Interviewer: The target is a STAS/SEC14 domain-containing protein from Cytophagales: MRQTRSELLYRDTTIAIEFNPADEWIYVNWKGYQNRESVMDGCEKILELMIEHACFRILNDNTNVEGQWSAASRWLAEDWFPRMHEHGLQLFAWVYSSSVLSRLSTDKAVRLADYPDYIKSFDNIEHAKDWLRSRV

The starting nanobody, numbered sequentially along its chain, is: QLQLVESGGGLVQPGGSLRLSCEASGFTVSDRSMGWYRQAPGKQRELVAFIKVDGVTRYADSVKGRFTISRDNAKNTVYLQMNSLRPEDTAIYYCAAVERVGGSVDLYWGKGTPVTVSS

Designer: All structures and effects on binding described here are computed predictions, not laboratory measurements.

Interviewer: What does the nanobody edit R100G do in the first round?

Designer: It scores below the starting design, which remains the incumbent. R100, in CDR3, forms a salt bridge with E52 on a target helix. Glycine has no side chain to reach that acid and makes no lasting contact, so the lost charge pair is the likely cost.

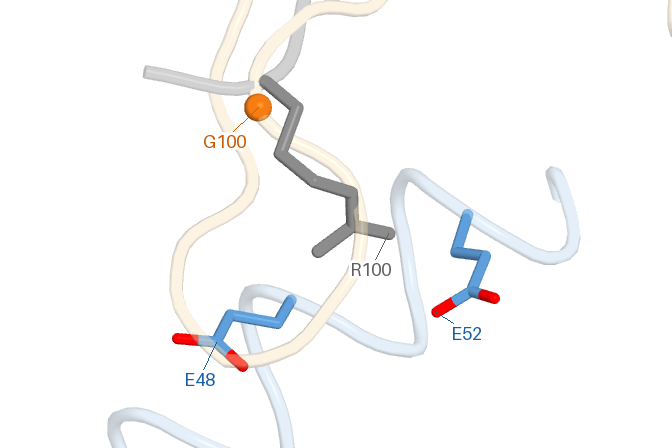
R100G beside target E48 and E52, with the old side chain in gray, the new in orange and target residues in blue. Dashes in these pictures mark polar contacts in a single prediction; only those that persist from model to model count as bonds in the text.

Interviewer: What about S33N, in CDR1?

Designer: That scores above the incumbent and is carried forward. Serine has no stable partner, whereas asparagine hydrogen-bonds to the backbone of target I51 and E52. Its amide reaches a little farther than a hydroxyl, apparently enough to meet the target's main chain.

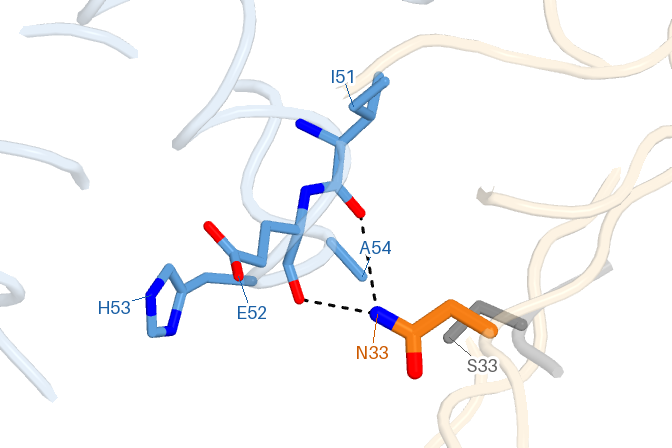
S33N with target I51, E52, H53 and A54.

Interviewer: How does R58E/Y59F/D106I fare?

Designer: It scores far below the incumbent. In CDR2, E58 still rests against target A54 and F56, but loses arginine's hydrogen bond to the A54 backbone and brings negative charge near target E24. Binder position 59 only grazes target Q90 either way. In CDR3, I106 gives up aspartate's hydrogen bond to target H87. Repulsion and lost bonds could both matter, but this round cannot separate them.

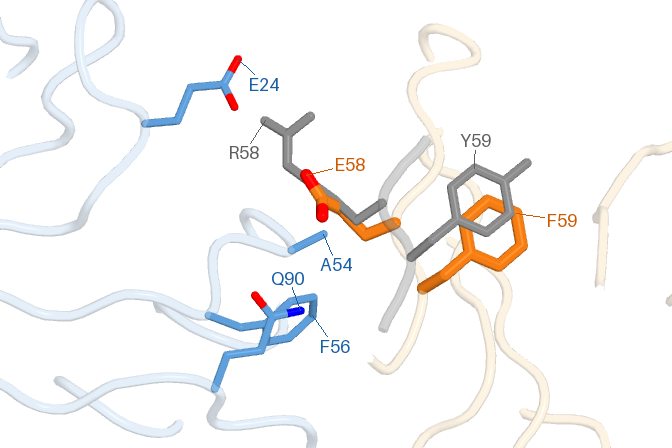
R58E/Y59F with target E24, A54, F56 and Q90.

Interviewer: And V101I?

Designer: The two designs score about level, so valine stays. Neither side chain at this CDR3 position engages the target consistently, which probably explains why an extra carbon matters so little.

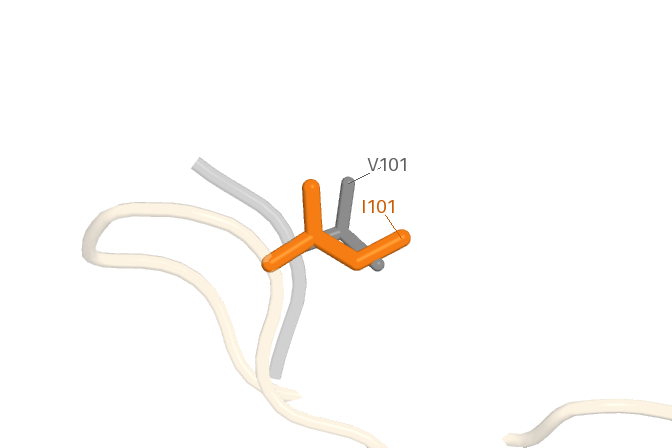
V101I, with no target residue near enough to draw.

Interviewer: What happens with D106L alone?

Designer: This variant scores far below the incumbent. Leucine lies against target H87 but cannot hydrogen-bond to it as aspartate does. The nanobody shifts, its framework Y37 loses hold of H87, and its D61 ends up near the like-charged target E24. A larger, nonpolar side chain here seems to disturb the surrounding interface.

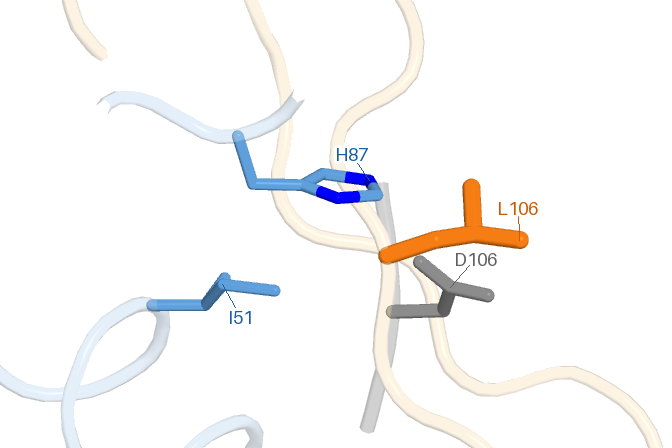
D106L beside target I51 and H87.

Interviewer: Where does N33Q/V105R/D106M land?

Designer: Far below the incumbent, and without a reliable predicted arrangement on the target. The original residues all contribute: N33 bonds to the target backbone, V105 in CDR3 nestles against target E48, I51 and E52, and D106 bonds to target H87. What their replacements touch is unknown, as is which does most harm.

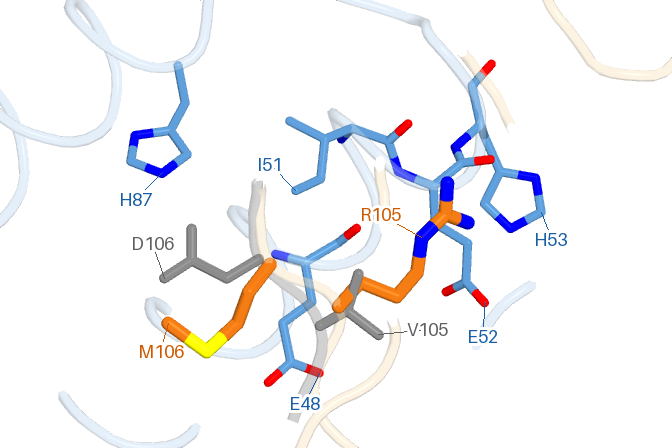
V105R/D106M laid onto the earlier design's pose, with target E48, I51, E52, H53 and H87.

Interviewer: What comes of Y59T/V105H/D106Y?

Designer: The incumbent scores far above it. T59 loses tyrosine's faint contact with target Q90, H105 only skims target E48 and I51, and Y106 has no steady partner in place of the bond to target H87. The two CDR3 rings may fit poorly where smaller residues sat, though no edit is isolated here.

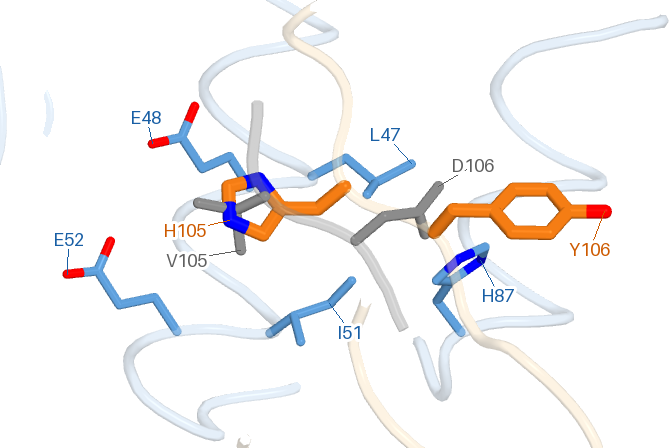
V105H/D106Y with target L47, E48, I51, E52 and H87.

Interviewer: And the round with N33T/V98F/L107Q?

Designer: It scores far below the incumbent, and its placement is too uncertain to read contacts from. In the incumbent's CDR3, V98 and L107 both lean on target I51, and L107 also meets target H87. Phenylalanine might crowd that patch, glutamine makes it more polar, and threonine may not reach N33's backbone partners, but these are only possibilities.

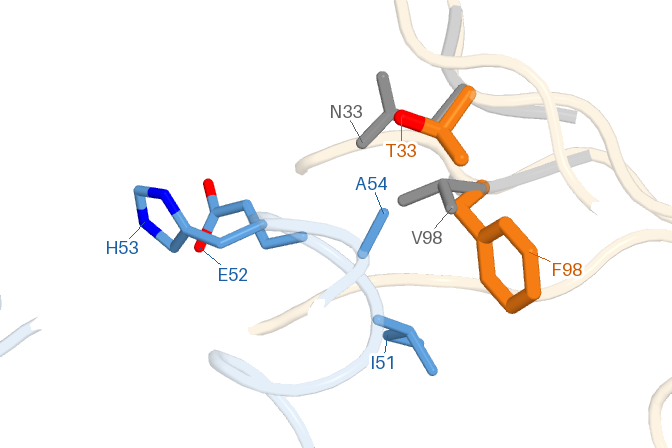
N33T/V98F laid onto the earlier design's pose, with target I51, E52, H53 and A54.

Interviewer: How about F50L/D106G/L107V?

Designer: It scores roughly even with the incumbent and is not kept. In CDR2, F50 covers target A54 and F56, while leucine merely brushes A54. V107 keeps target H87 but loses I51, and G106 drops the bond to H87. Meanwhile, binder Y37 bonds to the H87 side chain instead of its backbone, and binder Q44 gains a bond to target H85, which may compensate. So D106 is replaceable, at least by glycine in this company.

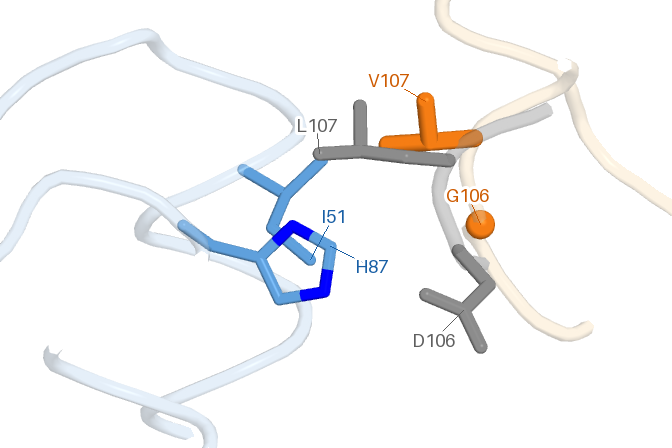
D106G/L107V beside target I51 and H87.

Interviewer: What does V105H do by itself?

Designer: Alone, it scores far below the incumbent. Valine fits against target E48, I51 and E52, whereas histidine keeps only E52. Binder R100 also loses its salt bridge, and binder N33 and R58 lose backbone bonds to target I51 and A54, respectively. I infer that this helix surface suits a compact, branched side chain.

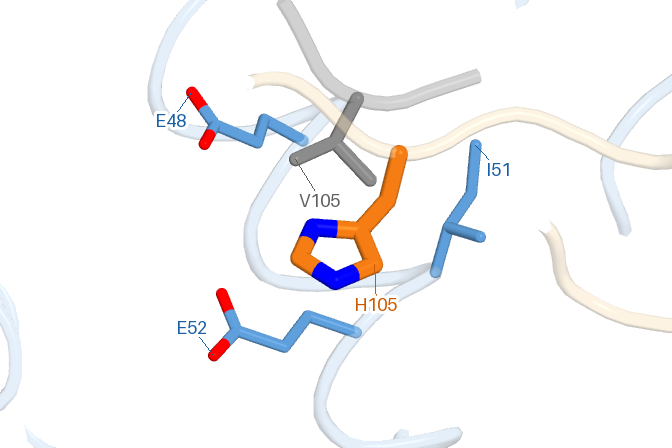
V105H with target E48, I51 and E52.

Interviewer: What is the result for N33S/S104R/V105L?

Designer: It scores far below the incumbent. In CDR3, S104 hardly reaches target E48, while arginine forms salt bridges with target E44 and E48. But S33 gives up asparagine's backbone bonds, L105 retains only target E52, and binder R100 loses its bridge. The new charge pairs apparently cannot offset the lost fit.

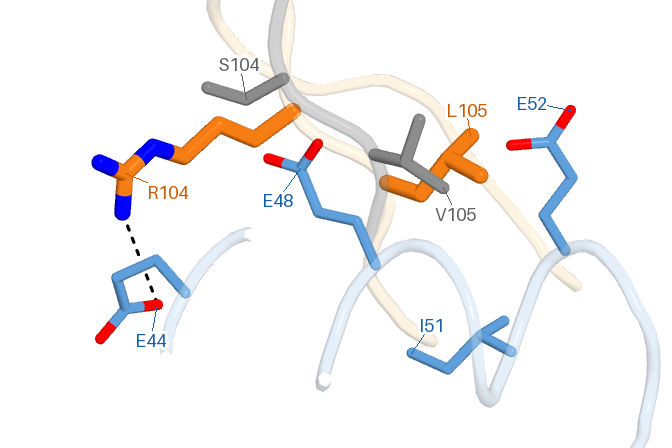
S104R/V105L with target E44, E48, I51 and E52.

Interviewer: And K52I/R100N/V105R?

Designer: That combination also scores far below. K52, in CDR2, lies along target H53 and A54, while isoleucine just grazes A54. N100 loses the salt bridge to target E52, and R105 takes it over but lacks valine's contact with target I51. Supplying the charge from another position seems insufficient, though any of these edits could contribute.

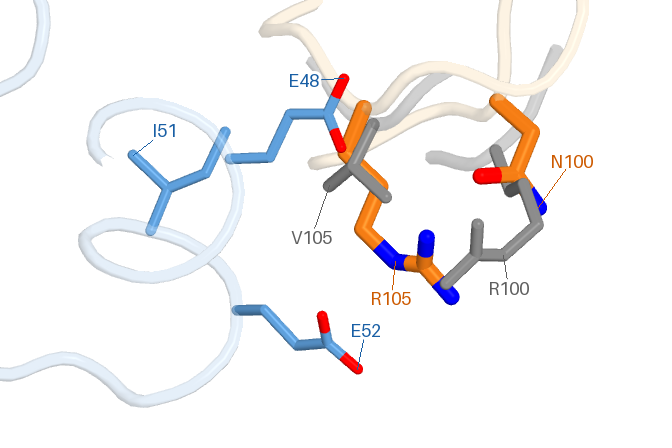
R100N/V105R with target E48, I51 and E52.

Interviewer: How does N33T/R58E/L107M compare?

Designer: The incumbent scores far above this variant, which has no dependable docked position. The edits replace N33 and R58, which both bond to the target backbone, and L107, which touches target I51 and H87. Glutamate might again be repelled by target E24, but there are no trustworthy new contacts to confirm that.

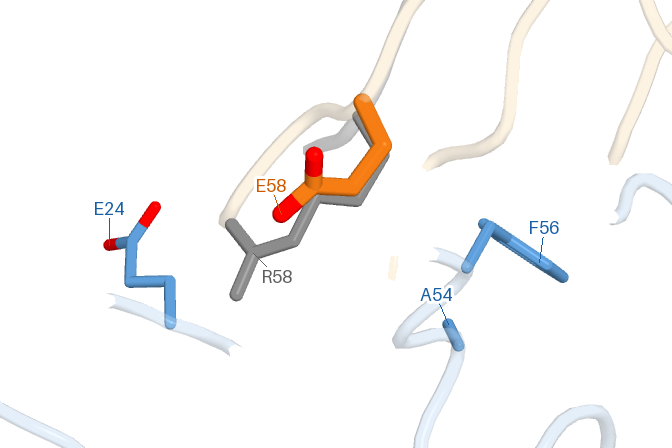
R58E with target E24, A54 and F56.

Interviewer: What about V29I/K52T/S104R?

Designer: It scores above the incumbent, and all three edits are carried forward. Their own contacts do not explain why. Position 29, in CDR1, has no steady partner before or after, T52 trades lysine's contacts for a light touch on target A54, and R104, like serine, scarcely meets target E48. Elsewhere, binder F50 gains contact with target I51, binder W109 meets target E86, and binder Q44 bonds to target H85 instead of Y115. The benefit may be indirect, and no single edit can claim it.

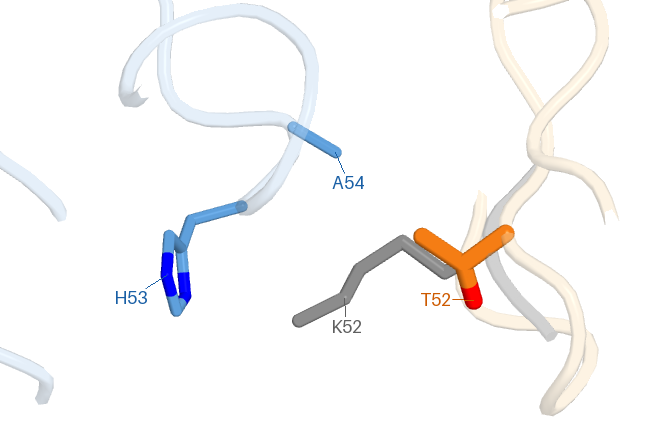
K52T beside target H53 and A54.

Interviewer: What does N33Q do on that background?

Designer: It scores far below the new incumbent, so asparagine stays. Glutamine touches target I51 but loses the backbone bonds to I51 and E52. The salt bridges rearrange too: binder R100 moves from target E52 to E48, binder R45 loses target E86, and binder R104 pairs with target D79 while approaching the like-charged R83. The same amide on a longer arm probably has the wrong geometry.

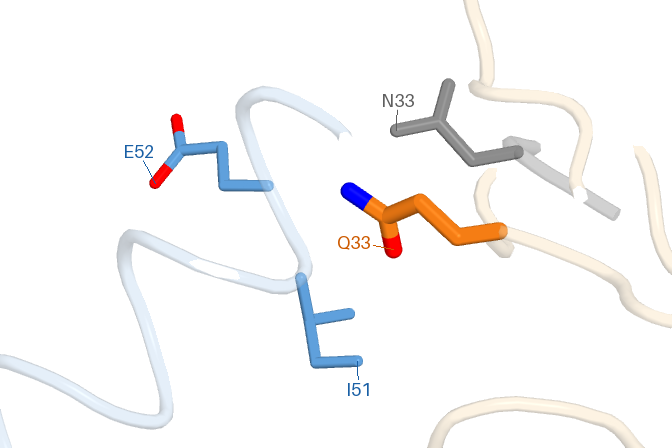
N33Q beside target I51 and E52.

Interviewer: Which design is best overall?

Designer: The one carrying V29I/S33N/K52T/S104R, which scores far above the start and has a confidently predicted interface: QLQLVESGGGLVQPGGSLRLSCEASGFTISDRNMGWYRQAPGKQRELVAFITVDGVTRYADSVKGRFTISRDNAKNTVYLQMNSLRPEDTAIYYCAAVERVGGRVDLYWGKGTPVTVSS

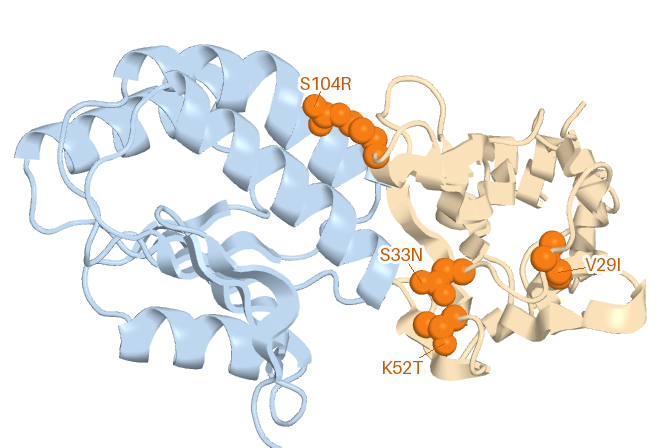
The whole final complex, with the target in pale blue, the binder in pale orange and side chains that differ from the start as orange spheres.

Interviewer: So what does this target want from a binder?

Designer: The predictions favor a close fit to the target helix bearing E48, I51 and E52. On the binder, that means asparagine at 33 to bond to the backbone, compact valine at 105, and arginine at 100 to pair with E52. Nonpolar V98 and L107 cover target I51, and aspartate at 106 bonds to target H87.

Around that core, binder L47, F50 and R58 gather on target F56, with R58 also bridging to target E24. Framework Y37, Q44, R45 and W109 hold the target's P82 to H87 stretch. These roles rest on modelled contacts, since no edit tests them singly.

The predictions argue against shortening or lengthening N33, removing the R100 side chain, enlarging V105, or putting a bulky hydrophobic residue at 106. Less certainly, they disfavor an acid at 58. New salt bridges do not appear to repay a poorer fit against the target helix.